# Side-chain substitutions in a minibinder against a periplasmic heavy metal sensor

The target was a periplasmic heavy metal sensor from a Deltaproteobacteria bacterium, and the sequence used may represent one domain of the protein.

Target sequence: MRLPTPARALTVAVLLVTASASAQLDGLKDTTPAERAKAQNAMMRSRLGLTDEQASRVAALNQKYAEKMEPVIKGSSGPLVKMREVKEIEQQKEAELKQVLSPEQFEKFLAAKDQMREELEQRIRKQRAAKTH

Starting binder sequence: MSEELKELVEIAKLDAIMLYEFAGLPAGLALAIIAAKRFSGLSEEEKIEAKKELAKQVQKYVEEQEKEMQ

A model of the two together, with the target as the first chain:
Amino acid sequence: MRLPTPARALTVAVLLVTASASAQLDGLKDTTPAERAKAQNAMMRSRLGLTDEQASRVAALNQKYAEKMEPVIKGSSGPLVKMREVKEIEQQKEAELKQVLSPEQFEKFLAAKDQMREELEQRIRKQRAAKTH
Amino acid sequence: MSEELKELVEIAKLDAIMLYEFAGLPAGLALAIIAAKRFSGLSEEEKIEAKKELAKQVQKYVEEQEKEMQ
Repeated sequence: MRLPTPARALTVAVLLVTASASAQLDGLKDTTPAERAKAQNAMMRSRLGLTDEQASRVAALNQKYAEKMEPVIKGSSGPLVKMREVKEIEQQKEAELKQVLSPEQFEKFLAAKDQMREELEQRIRKQRAAKTH
Repeated sequence: MSEELKELVEIAKLDAIMLYEFAGLPAGLALAIIAAKRFSGLSEEEKIEAKKELAKQVQKYVEEQEKEMQ
């Protein structure tokens, strides 16, 4: 097994692993669009039960949008501006995914996001309630 | 680390995972964006501690996902 990347701290790995990227194993912070698309292809195929034809179309979309993400990843804008740009690209990708996936598959894809979003919102509400005391 | 800070890190973790999973960002960039979003109000000592814990948790998640894809 490879050494887990965060043996020390991933904030160190995010900021300082770029300084030590020459020793970096594949895939962490210097991922190419193809590497990111490959990971998403595998994840979506497994979770959504894609047919071979759907998997091919999803792979093309994942590659297309990984390439669109590249200027945002490499650009000099601040993190919150990047967040906005990322959300815009994500929305475009989801619109195209809706045309490739069956309605049931697309709903399953969205439900996974919604489940995480609901947990996030519950935790935020609990934290806000704790602060009013 | 305080319970309030632990909960903020849990919130940040979910946020970062959503960027990694659904927006397809490198985990390091997802972490950097979310740390800026969620930890801006913390003292510098708290930021260091929260970023360290966030990084640990996000990396664990990524490693578990890579194992499942093998």

The site was almost entirely helical. It combined nonpolar target residues, including Met69, Ile73, Met83, Val86, Phe109, Met116 and Leu120, with charged ones such as Arg36, Arg47 and Arg123. The 70-residue binder had three helices, with a short loop between the first two.

Every structure and binding effect described here was computed, and none was measured. Each variant was made from, and compared with, the best design available at that point, called the template.

## Helices 1 and 2 and the connecting loop

The first variant changed binder Ala32 to Glu, in helix 2, where the alanine had only grazed target Pro79. The substitution was predicted to improve binding. Glu32 formed a salt bridge with target Lys29, and binder Ala27 came into contact with target Leu28. The longer, acidic side chain probably reached a positive charge that alanine could not use. This variant became the template.

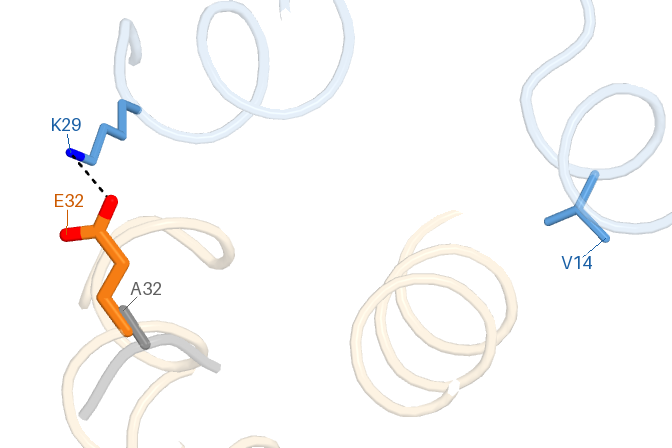
Binder Ala32 to Glu near target Val14 and Lys29, with the old side chain in gray, the new one in orange and target residues in blue. In every panel, a dashed line is a polar contact in that particular model; the text goes by what most predictions agree on, which may be fewer bonds.

Binder Ile11 to Val, in helix 1, was combined with Leu25 to Gln, in the loop. Ile11 had rested against target Leu120, Arg123, Ile124 and Gln127, and Leu25 against target Met69 and Val86. Predicted binding was greatly reduced. The binder shifted on the target, leaving Val11 only in light contact with target Arg117, while Gln25 kept target Met69 and hydrogen-bonded to target Glu90. Binder Glu7 lost its salt bridge to target Arg123, although binder Glu10 gained one to target Arg128. Weaker nonpolar packing may explain the result, but the two substitutions could not be judged separately.

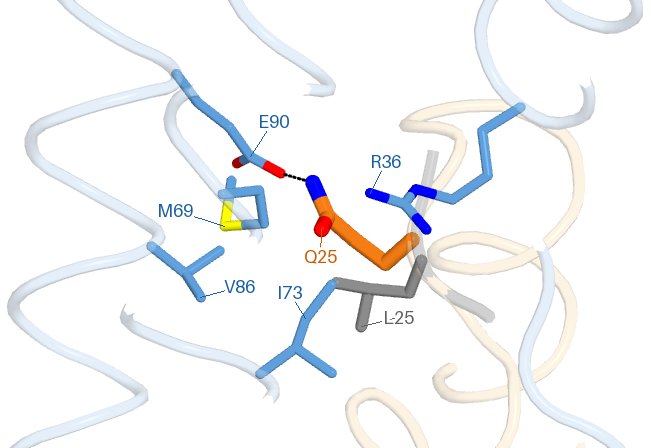
Binder Leu25 to Gln, with target Arg36, Met69, Ile73, Val86 and Glu90.

Another pair changed binder Leu14 to Met, in helix 1, and Gln59 to Ser, in helix 3. The leucine had lain against target Glu119 and Leu120, and the glutamine against target Leu28. This variant was disfavored by the calculation. The binder again moved, with Met14 contacting target Met116, Arg117 and Leu120, and Ser59 just reaching target Gln24. Either the more flexible methionine or the shorter serine could have loosened the fit.

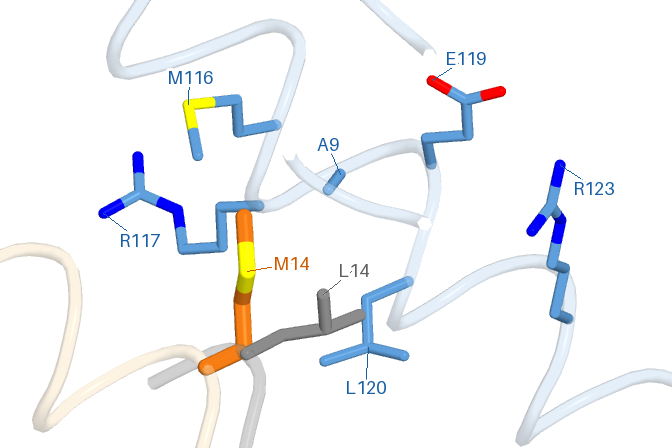
Binder Leu14 to Met, with target Met116, Arg117, Glu119, Leu120 and Arg123.

At the end of helix 1, binder Phe22 sat against target Phe109, Ala112 and Lys113. Changing Phe22 to Asp was predicted to destabilize the complex severely. Asp22 retained the Lys113 contact and made a backbone hydrogen bond to target Gln40, but no longer met Phe109 or Ala112. A short, charged side chain was probably unable to cover this nonpolar patch.

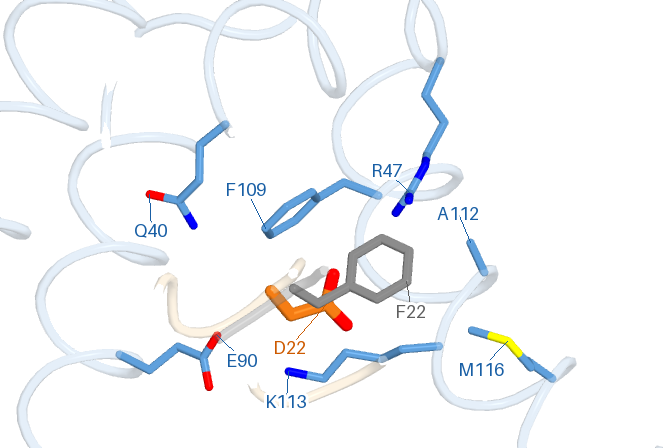
Binder Phe22 to Asp, with target Gln40, Phe109, Ala112, Lys113 and Met116.

## The edges of the interface and the middle of helix 1

Binder Arg38 to Tyr, in helix 2, was tested with Lys60 to Phe, in helix 3. Arg38 had brushed target Leu120 and Ile124, whereas Lys60 had no consistent partner on the target. Predicted binding was essentially unchanged, and the pair was not kept. Tyr38 made the same light contacts and Phe60 found no partner, though binder Asp15 settled against target Leu120. Neither ring appeared to add useful contact surface.

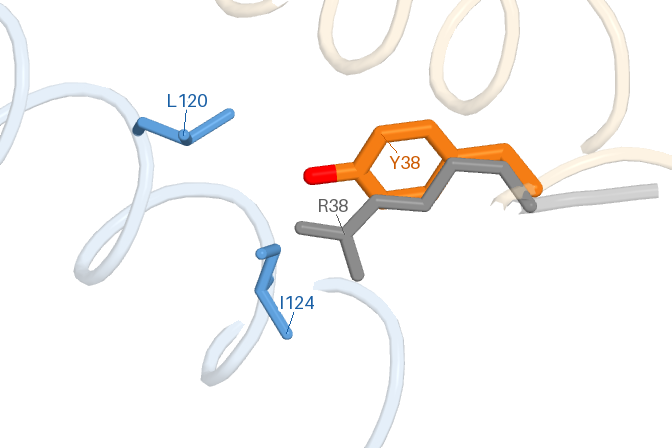
Binder Arg38 to Tyr, with target Leu120 and Ile124.

The next variant changed binder Leu19 to Ala, in helix 1, where the template's leucine made only marginal contact with target Val86. The substitution was expected to hurt binding badly. Ala19 had no lasting contact with the target. So small a loss at the interface hardly explained the size of the effect, and leucine may also have filled space that supported the binder's own helices.

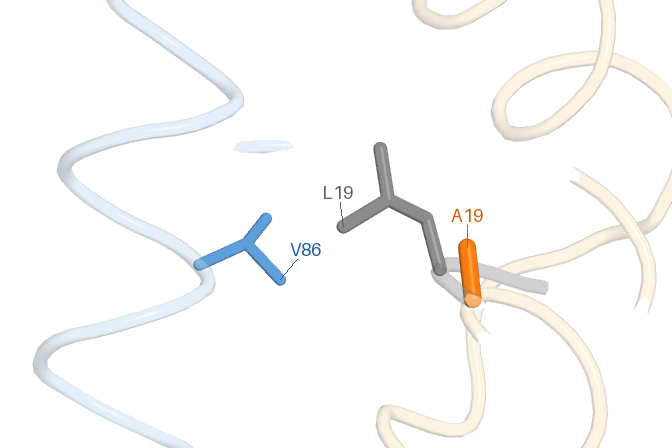
Binder Leu19 to Ala, with target Val86.

In helix 2, binder Ala36 lay against target Pro79. Changing Ala36 to Lys had no clear effect on predicted binding, and alanine was retained. Lys36 met the same proline and gained no charged partner, which suggested that its extra length was accommodated but unused.

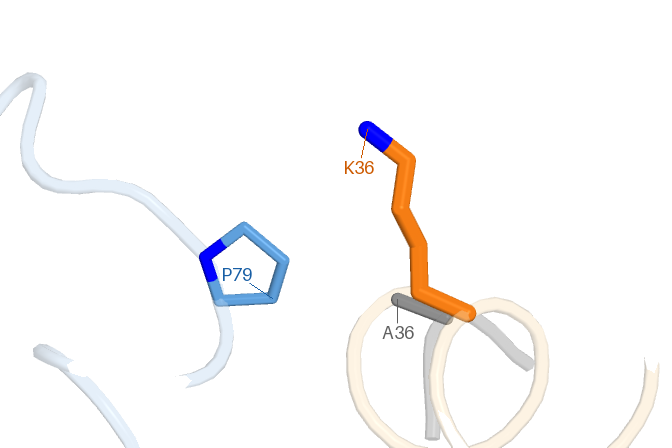
Binder Ala36 to Lys, with target Pro79.

Binder Asp15 to Gln altered a helix 1 residue at the fringe of target Leu120. The calculation neither favored nor disfavored this variant. Gln15 made fuller contact with Leu120, but that alone was evidently not enough, and the template stayed as it was.

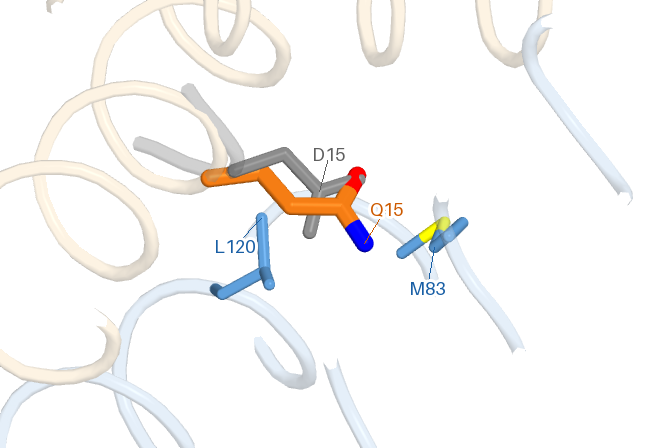
Binder Asp15 to Gln, with target Met83 and Leu120.

The same lightly contacting residue was then changed from Asp15 to Glu. Predicted binding was improved, and Glu15 joined Glu32 in the template. The glutamate lay against target Leu120, and binder Met69 gained a contact with target Met43. Since glutamine had also reached Leu120, the benefit may have required both the added length and the negative charge. No salt bridge appeared at this position to confirm that reading.

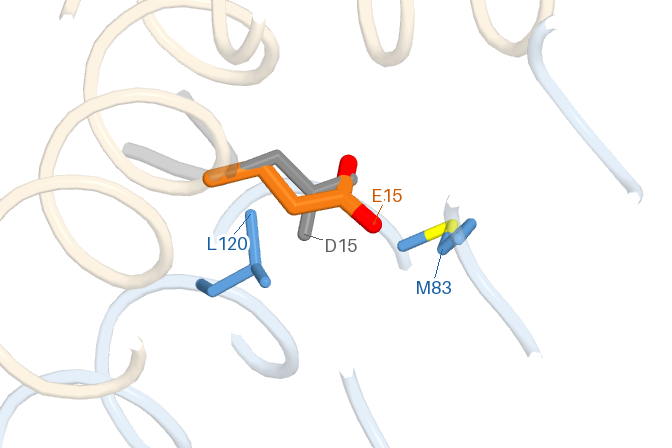
Binder Asp15 to Glu, with target Met83 and Leu120.

In helix 3, binder Lys52 skimmed target Ser20, outside the main site. Changing Lys52 to Asn left predicted binding about the same and was not adopted. Asn52 had no regular target contact, so the lysine had probably contributed little.

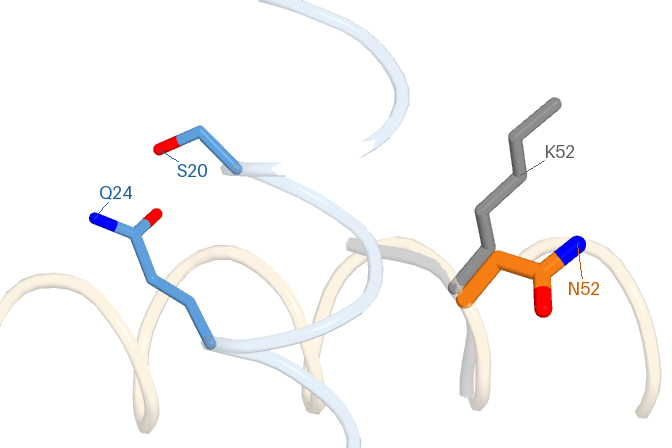
Binder Lys52 to Asn, with target Ser20 and Gln24.

## Around the loop and along the flanking helices

Binder Phe22 to Ala removed the ring that, in this template, contacted target Phe109, Ala112, Lys113 and Met116. This was predicted to impair binding greatly. Only the Lys113 contact remained. Because alanine introduced no charge, the result suggested that losing the ring's bulk was costly in itself.

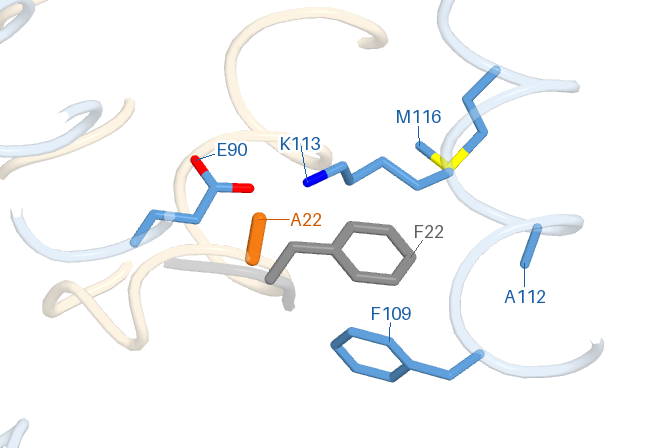
Binder Phe22 to Ala, with target Phe109, Ala112, Lys113 and Met116.

Binder Ala23 to Ser, at the end of helix 1, was paired with Lys52 to Asn. Ala23 had rested against target Glu90, and Lys52 had lightly touched target Ser20. Predicted binding was unchanged overall, so neither substitution was carried forward. Ser23 hydrogen-bonded to Glu90, and Asn52 contacted target Ala21. The new bond may have done little more than replace bonds that both groups otherwise made with water.

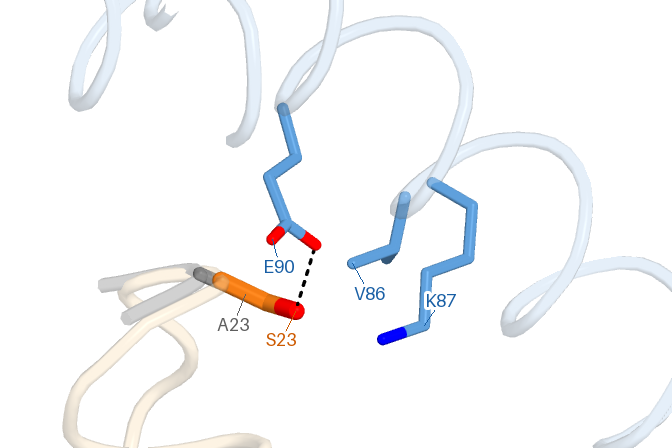
Binder Ala23 to Ser, with target Val86, Lys87 and Glu90.

Within the loop, binder Pro26 nestled against target Arg36 and Ile73. Changing Pro26 to Gln was strongly disfavored by the calculation. Gln26 gave up both contacts and formed a hydrogen bond with target Asp30. Proline probably supplied a compact nonpolar surface and also restrained the loop backbone, and a flexible polar residue could do neither.

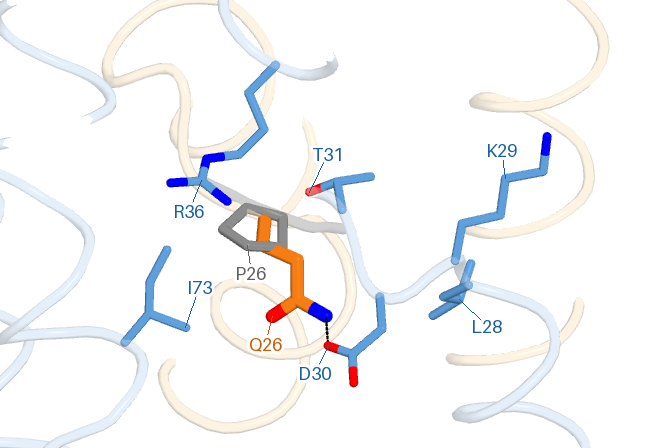
Binder Pro26 to Gln, with target Asp30, Arg36 and Ile73.

Binder Arg38 to Lys conserved the charge of a helix 2 residue that only brushed target Ile124. The substitution was predicted to destabilize the complex markedly. Lys38 had no persistent target contact, and binder Met69 lost its contact with target Ala42. These small changes did not account for the effect. Since tyrosine had been tolerated here in a paired variant, a large, flat end group may have mattered more than charge.

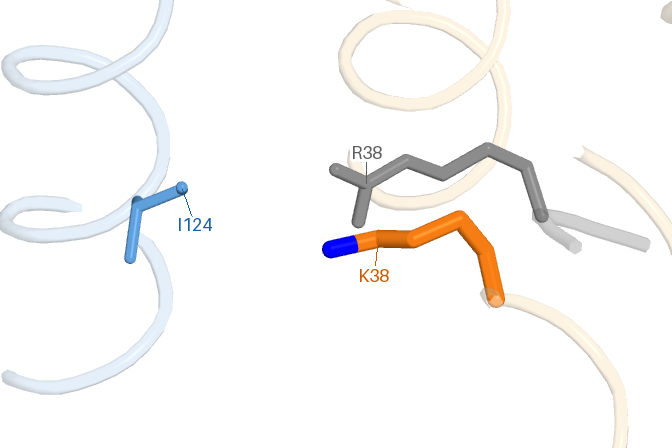
Binder Arg38 to Lys, with target Ile124.

A further variant changed binder Phe22 to Glu, replacing the ring held against target Phe109, Ala112, Lys113 and Met116. Predicted binding was reduced, though less sharply than with aspartate or alanine. Glu22 kept the Lys113 contact and formed a salt bridge with target Arg117. That ion pair may have offset part of the lost nonpolar packing.

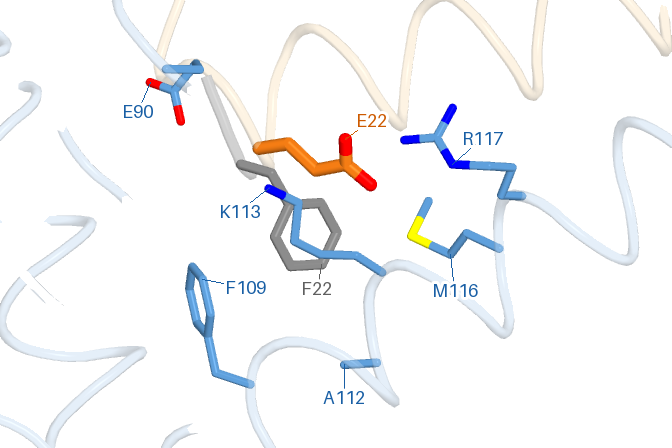
Binder Phe22 to Glu, with target Phe109, Ala112, Lys113, Met116 and Arg117.

Binder Leu19 to Trp enlarged a side chain that lay just within reach of target Met83, Val86 and Lys87. The change was expected to hurt binding, even though Trp19 pressed more closely against the same residues. Together with the alanine variant, this suggested a space suited to a medium-sized side chain, which tryptophan may have crowded.

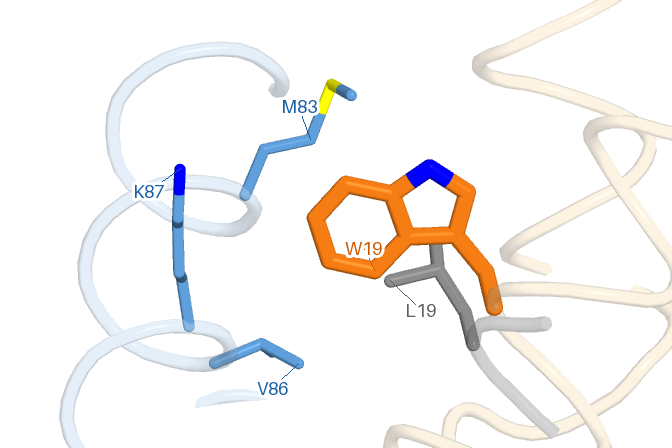
Binder Leu19 to Trp, with target Met83, Val86 and Lys87.

Binder Ala23 to Ser was next combined with Leu25 to Ile. In the template, Ala23 contacted target Glu90 and Leu25 contacted target Val86. The pair was predicted to improve binding, and both substitutions entered the template. Ser23 again hydrogen-bonded to Glu90, while Ile25 reached target Met69 as well as Val86. The branched isoleucine may have fitted this nonpolar surface better, and the serine had brought no gain in its earlier pairing. However, Ile25 was never tested alone, so the improvement could be assigned only to the pair.

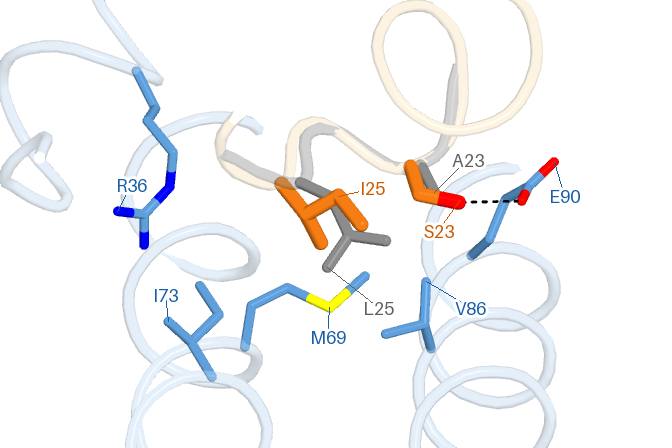
Binder Leu25 to Ile and Ala23 to Ser, with target Met69, Ile73, Val86 and Glu90.

## The middle of helix 1 and the start of helix 3

Binder Lys13 to Arg, in helix 1, was tested with Lys52 to Asn. Neither lysine consistently touched the target in this template. No appreciable change in binding was predicted, and both lysines were kept. Arg13 also stayed clear of the target, while Asn52 contacted target Ala21. Both positions appeared too peripheral for these exchanges to matter.

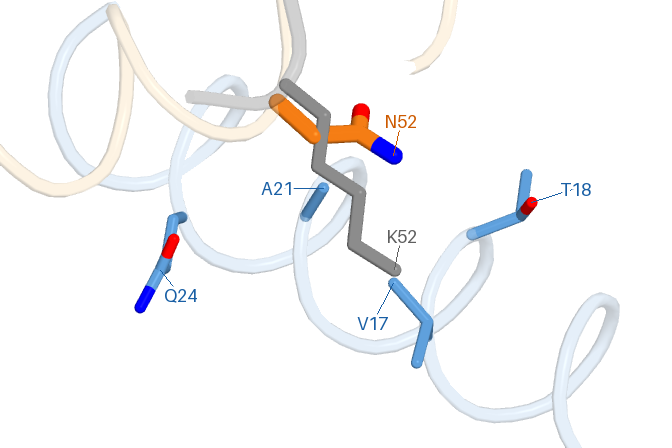
Binder Lys52 to Asn, with target Val17, Thr18, Ala21 and Gln24.

Binder Leu14 to Glu placed a charge on the residue lying against target Glu119 and Leu120. It was predicted to impair binding and was not kept. Glu14 formed a salt bridge with target Arg123 but lost the leucine's contacts. Although new contacts appeared elsewhere, binder Ile11, Ile17 and Met18 parted from target Gln127, Met116 and Arg117, respectively. The ion pair probably could not repay this loss of packing along helix 1.

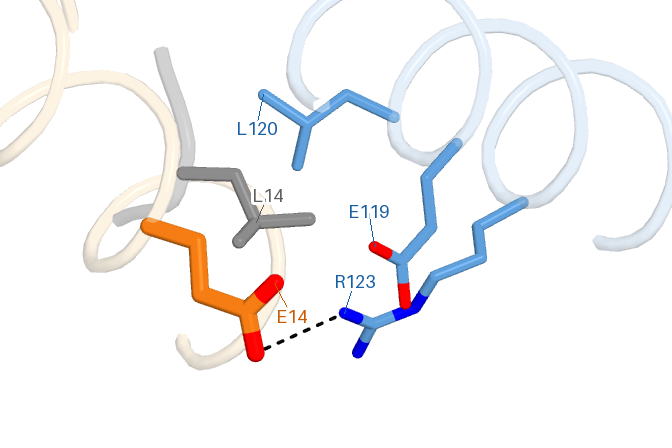
Binder Leu14 to Glu, with target Glu119, Leu120 and Arg123.

## The resulting interface

The best design carried Asp15 to Glu, Ala23 to Ser, Leu25 to Ile and Ala32 to Glu. Its predicted binding was greatly improved over the starting design, and its interface was modelled with confidence.

Final binder sequence: MSEELKELVEIAKLEAIMLYEFSGIPAGLALEIIAAKRFSGLSEEEKIEAKKELAKQVQKYVEEQEKEMQ

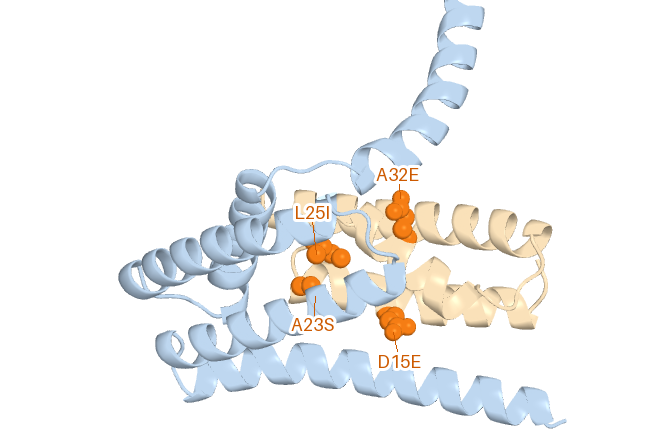
The final complex, with the target in pale blue, the binder in pale orange and the side chains that differ from the start as orange spheres.

## What the predictions favored at this site

The predictions favored a nonpolar core on binder helix 1 and the loop. This comprised a large ring at position 22 against target Phe109 and Ala112, leucine at 14 against target Leu120, a medium-sized nonpolar residue at 19, and proline at 26 against target Arg36 and Ile73. Binder Ile11 near target Ile124, and Ile25 with Ser23 near target Met69, Val86 and Glu90, also belonged to the favored arrangement, although they were varied only in pairs.

Around this core, the calculation favored glutamate at binder position 32, opposite target Lys29, and at 15, beside target Leu120. Binder Glu7 and Glu21 formed salt bridges with target Arg123 and Arg47 but were never varied. The substitutions tried at binder positions 13, 36, 52 and 60 made little predicted difference.

The predictions argued against trading nonpolar packing for a new hydrogen bond or salt bridge at binder positions 14, 22 and 26. They also disfavored shrinking or enlarging binder Leu19 and replacing binder Arg38 with lysine, even though both residues touched the target only lightly in the templates tested.